Scientist: A glycine sits just where one helix of this site gives way to a loop, with no side chain to shield its backbone. What protein is this?

Colleague: A helix-turn-helix protein from Hyphomicrobiales. The structures are computed, and each substitution's effect is deduced from the modelled interface, not measured.

Scientist: Here is the target: MAGVNVVLGAQLKAARALAGWSQGDLAERSGVGRSTIRNFEAGQSTPQLANLQTLQRTLEAAGVEFTNGDAPGVRYLGPPRDTTA

And the starting nanobody: QVQLQESGGGLVQAGGSLRLSCKASGILFRLYLTTWYRQAPGKERELVALIAKDGNAQTVDSVKGRFTISRDNVQNTVYLEMNNLKPEDTAVYYCNAGRQNSLPAYWGQGTQVTVSS

Colleague: Numbering is sequential along each chain, with no antibody scheme. That glycine is target G43. Substitutions are always in the binder, and each variant is built on and compared with the running best.

Scientist: Is predicted binding up, down or flat after Q58V and N101Q?

Colleague: Down, with no reliable pose. In CDR2, Q58 hydrogen-bonded to the backbone of target P47 and L49, which valine's side chain cannot do. That may explain it, though N101, against target G43, changes too.

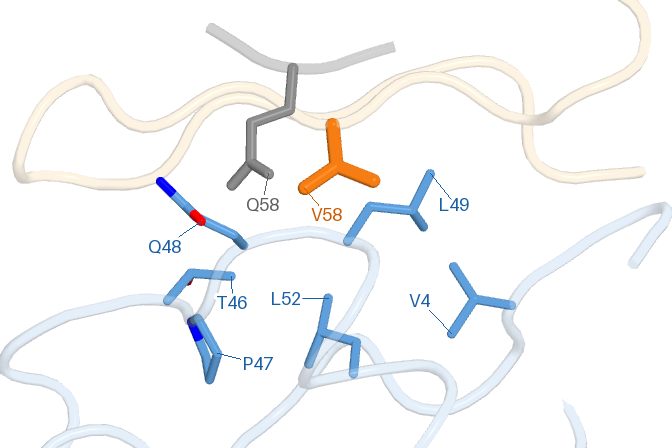
Q58V near target P47, Q48 and L49, with the old side chain gray, the new orange and the target blue. The close-ups each come from a single predicted structure, whose polar contacts are dashed; the text counts only contacts that most of the models share.

Scientist: Do L103F and A105S in CDR3 help or harm predicted binding?

Colleague: They help, giving a new running best. L103 only grazed target L8 and P72, whereas F103 lies against A10, Q11, P72 and G73. The broad ring plausibly fills that surface better, while position 105 makes no lasting contact.

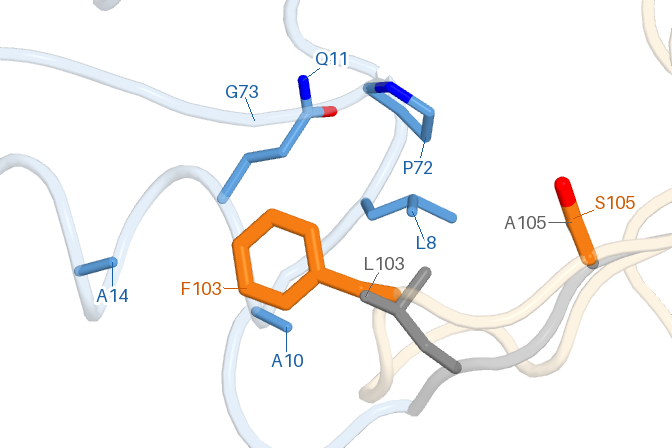
L103F and A105S with target A10, Q11, P72 and G73.

Scientist: Is the predicted effect of Q58R, T59W and F103Q on affinity positive, negative or null?

Colleague: Strongly negative, and the docking becomes uncertain. Both Q58's amide and F103's ring disappear, while T59, at the fringe of target L49, becomes bulky. Any could contribute.

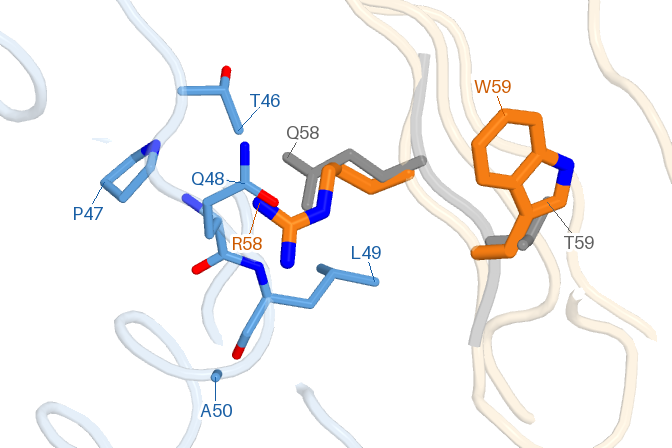
Q58R and T59W overlaid on the earlier pose, by target P47 to L49.

Scientist: Where does predicted binding go with A52H and S102R?

Colleague: Down. A52 in CDR2 just brushed target T46; H52 bonds to the G43 backbone and contacts S45. But binder K53, N56 and Q100 lose backbone bonds, perhaps outweighing the gains. Position 102 stays peripheral.

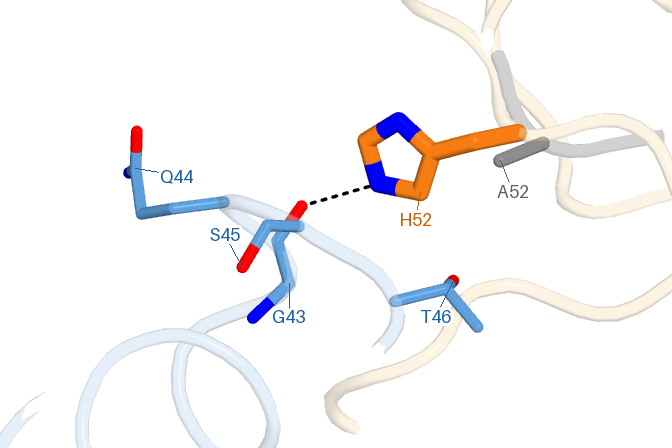
A52H beside target G43 to T46.

Scientist: Tell me plainly whether S102G and F103Y help or harm in the model.

Colleague: They harm. Tyrosine keeps only target A10 of the ring's four partners. Its hydroxyl may fit poorly, or glycine may loosen CDR3.

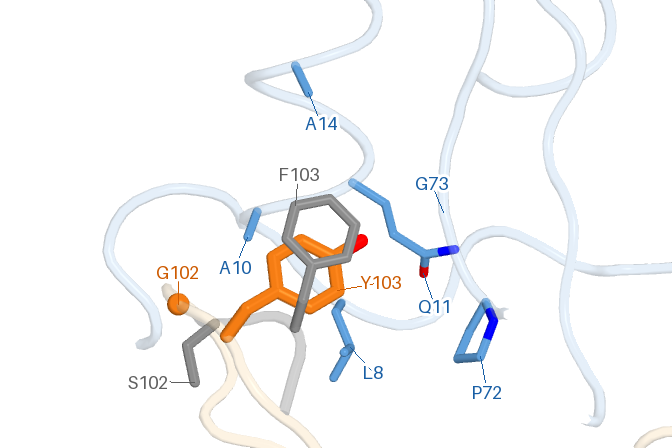
F103Y and S102G with target A10, Q11 and P72.

Scientist: What is the expected effect on affinity of G98Q and N101R?

Colleague: Negative. Q98 newly reaches target L8, and R101 touches A42 and G43 as asparagine did. Binder Q100, however, loses its bond to G43, hinting at a shift in CDR3.

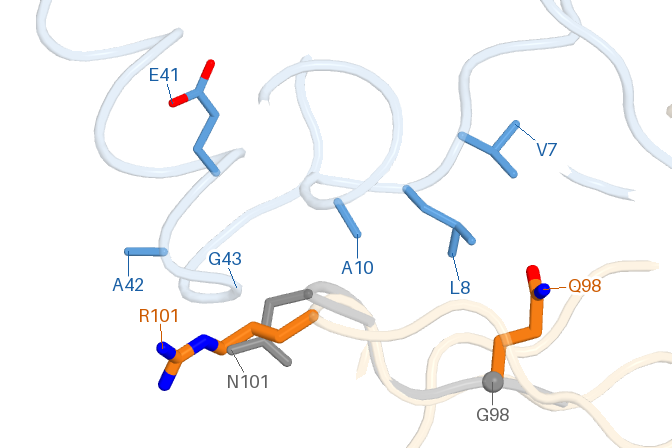
N101R and G98Q near target L8, A42 and G43.

Scientist: Up, down or flat for predicted binding after A52H, R99K and N101T?

Colleague: Up, and all three carry forward. H52 bonds to the backbone of target G43 and S45, seemingly taking over at G43 from binder K53 and Q100. Q100 gains a backbone bond with target A10. T101 keeps only target A42, and K99 remains marginal. Histidine also appeared in a losing variant, so context seems to matter.

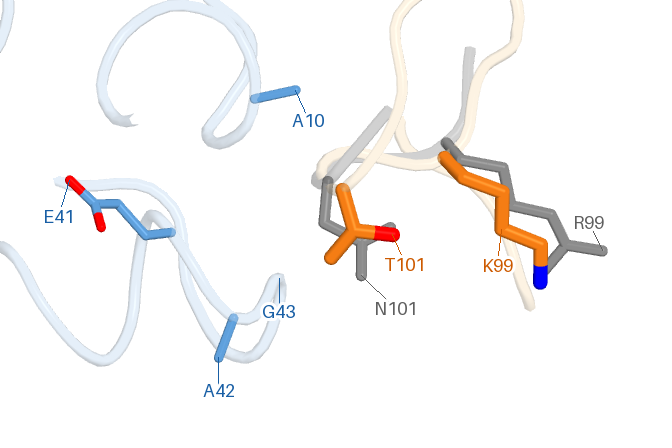
N101T and R99K near target A10, A42 and G43.

Scientist: Are R30S, D54N and P104L predicted to help or harm?

Colleague: Neither, really, so the running best stands. Positions 30 and 104 stay clear of the target, and 54 only skims target Q44, which fits so little change.

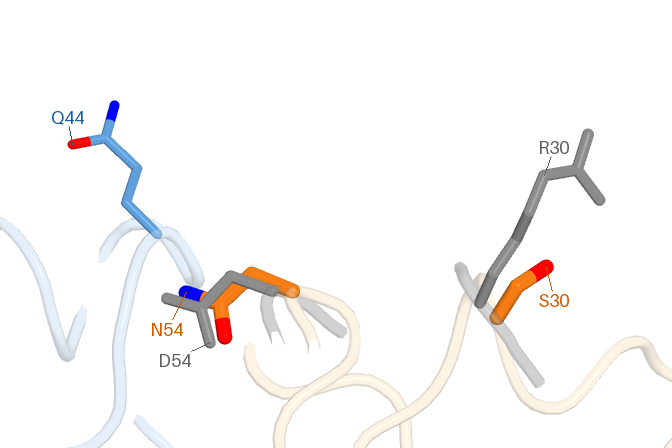
D54N and R30S with target Q44.

Scientist: Positive, negative or null for computed affinity with Q100D and T101G?

Colleague: Very negative. Q100 paired backbone to backbone with target G9 and A10 and bonded to S45 and T46. D100 merely grazes G43, and G101 gives up the packing against A42. Aspartate is shorter and cannot donate side-chain hydrogen bonds, a likely handicap here.

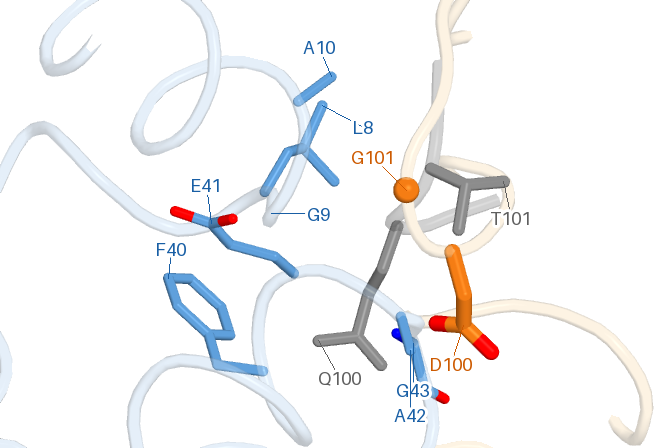
Q100D and T101G among target G9, A10, A42 and G43.

Scientist: Which way does predicted binding move after L33R and L50K?

Colleague: Far down, with no dependable placement. L33 in CDR1 bordered target V7 and L8, and L50 in CDR2 rested on T46. Charges probably suit this largely nonpolar patch badly.

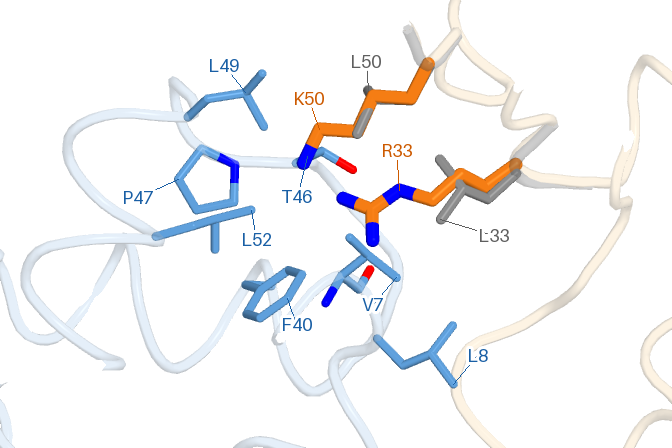
L33R and L50K overlaid on the earlier pose, near target V7, L8 and T46.

Scientist: Do T101G and F103L help or harm modelled binding?

Colleague: They harm it greatly, leaving the complex ill-defined. Threonine's grip on target A42 and the ring over A10 and P72 go together, perhaps too much for one loop.

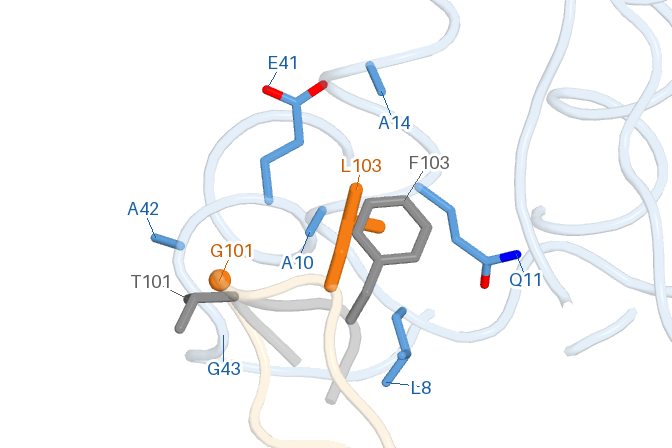
F103L and T101G near target A10, Q11 and A42.

Scientist: And the predicted effect of T59I and F103Q on affinity?

Colleague: Sharply negative, without a settled pose. T59 hardly met target L49, so I suspect the flexible, polar glutamine replacing the ring, though it isn't tested alone.

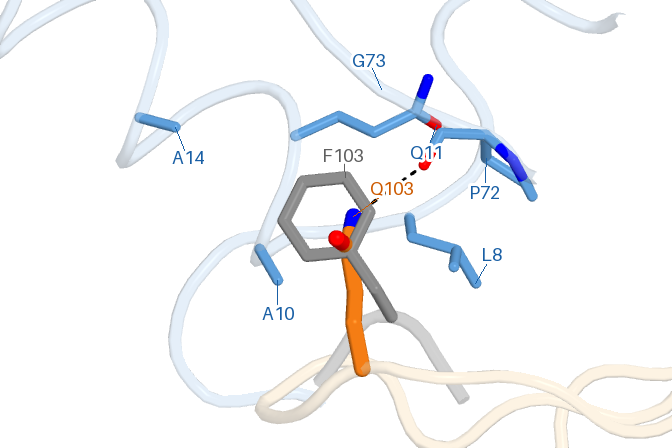
F103Q by target A10, Q11 and P72.

Scientist: Is expected binding up, down or flat with L33T, Q58I and Q100T?

Colleague: Far down, and no trustworthy pose emerges. Both glutamines bonded to the target's backbone; isoleucine's side chain cannot, and threonine is probably too short. L33, beside target V7, also shrinks.

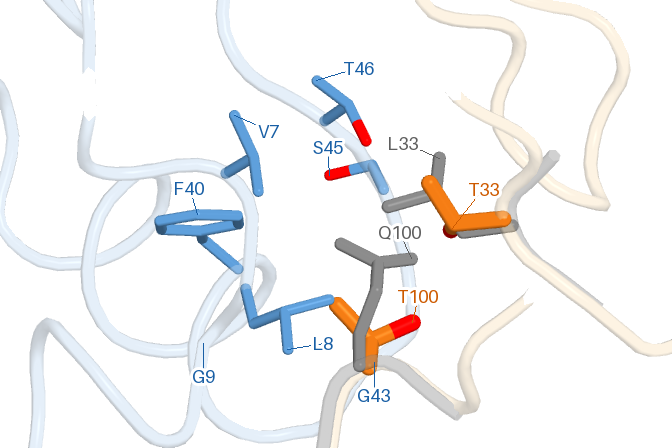
Q100T and L33T near target V7, G9 and T46.

Scientist: In the predictions, do Q58F and Q100S help or harm?

Colleague: They harm badly, and the binder's position is unresolved. Phenylalanine offers target P47 and L49 no hydrogen-bonding group, and serine presumably lacks the reach to S45 and T46.

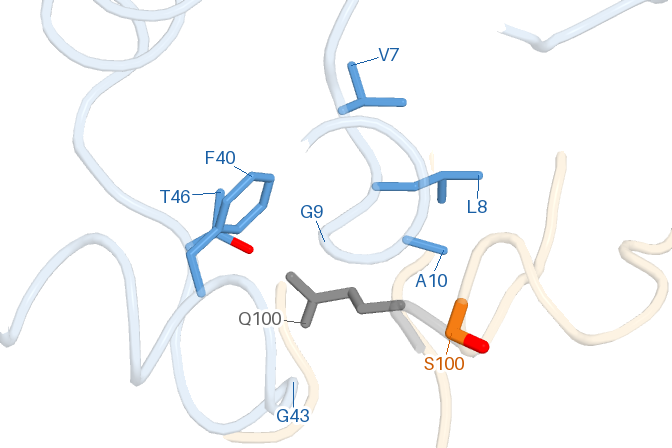
Q100S overlaid on the earlier pose, near target G9, G43 and T46.

Scientist: Are H52A and G98Q positive, negative or null for predicted affinity?

Colleague: Negative. Alanine surrenders the bonds to target G43 and S45, while Q98 adds contact with L8. That suggests histidine is useful, but G98Q was in another losing variant too.

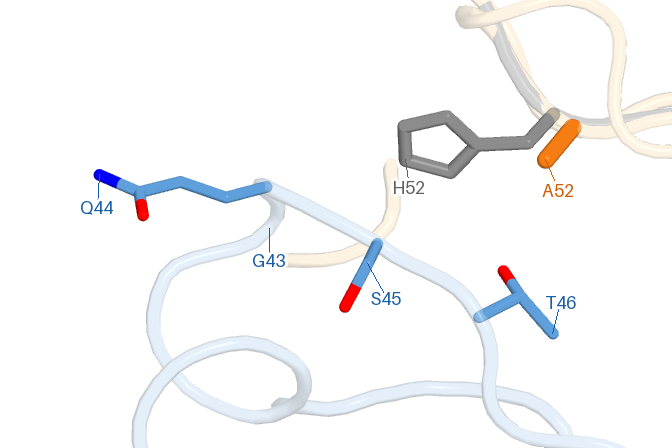
H52A beside target G43 to T46.

Scientist: Where do T59L and Q100W send predicted binding?

Colleague: Steeply down, with no credible docking. T59 was marginal, but Q100 sat between target G9 and the G43 loop, where tryptophan may be too bulky.

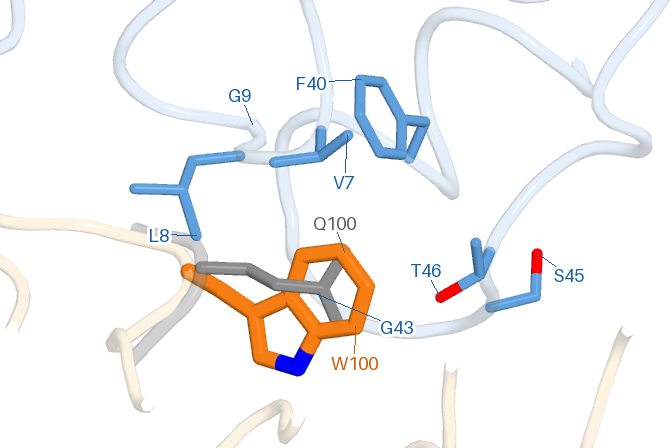
Q100W among target G9, G43, S45 and T46.

Scientist: Help or harm from L50A, T101V and F103H, as computed?

Colleague: Heavy harm, and the pose is doubtful. The side chains meeting target T46, A42 and P72 become smaller, less polar and more polar respectively, so the cause can't be separated.

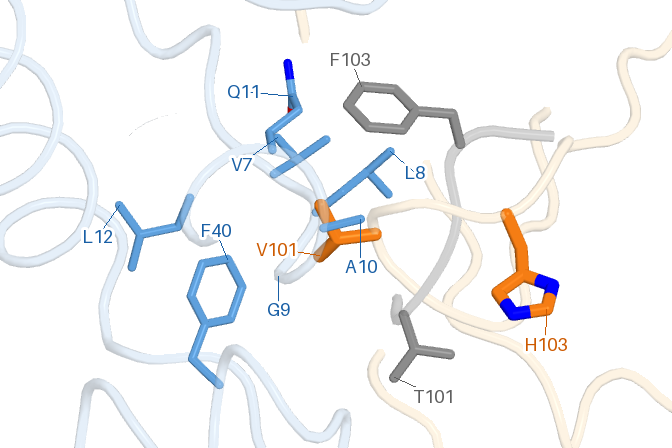
F103H and T101V overlaid on the earlier pose, near target A10 and Q11.

Scientist: What sign is the predicted effect of S102R and P104L on affinity?

Colleague: Positive, making this the running best. R102 only skirts target L8 and A10, as serine did, and L104 now brushes L8 and P72. Binder F103 adds target A14, L33 adds V7 and L50 adds L49, though Q100 loses its S45 bond. CDR3 may settle differently; neither substitution brought a gain in its earlier combination.

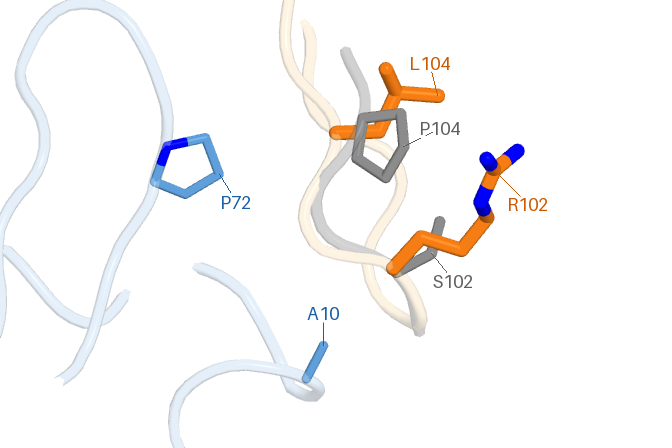
S102R and P104L with target A10 and P72.

Scientist: Is predicted binding up, down or flat after T101N and F103L?

Colleague: Down. L103 keeps target A10, Q11 and P72 but loses A14, G73 and V74, and N101 scarcely reaches A42. The smaller footprint is a likely reason.

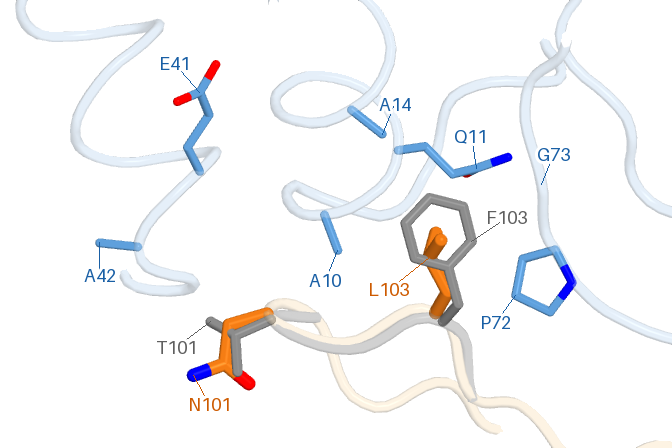
F103L and T101N near target A10, A14, A42 and P72.

Scientist: Which design is best overall?

Colleague: The one carrying A52H, R99K, N101T, S102R, L103F, P104L and A105S. It is predicted to bind far better than the start, with moderate confidence in the interface.

Its sequence is: QVQLQESGGGLVQAGGSLRLSCKASGILFRLYLTTWYRQAPGKERELVALIHKDGNAQTVDSVKGRFTISRDNVQNTVYLEMNNLKPEDTAVYYCNAGKQTRFLSYWGQGTQVTVSS

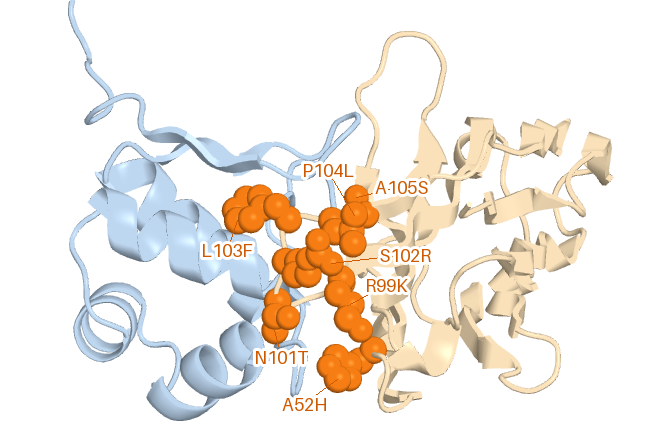
The final complex, target pale blue and binder pale orange, with side chains that differ from the start as orange spheres.

Scientist: So what does this target want from a binder?

Colleague: The predictions favor hydrogen bonds to its exposed backbone, flanked by nonpolar packing. In the binder, that means glutamine at 58 for target P47 and L49, glutamine at 100 lying along G9, A10 and G43, and, in the right context, histidine at 52 for G43 and S45. They favor phenylalanine at 103, spanning the A10 to A14 helix and P72 to V74, threonine at 101 against A42, and leucines at 33 and 50 for V7, T46 and L49. Framework Y37 and W107 add bonds to target N68 and G69.

They disfavor replacing either glutamine, smaller or more polar residues at 103, glycine at 101, glutamine at 98 and charges in place of those two leucines. Substitutions always came in groups, so each preference is an inference.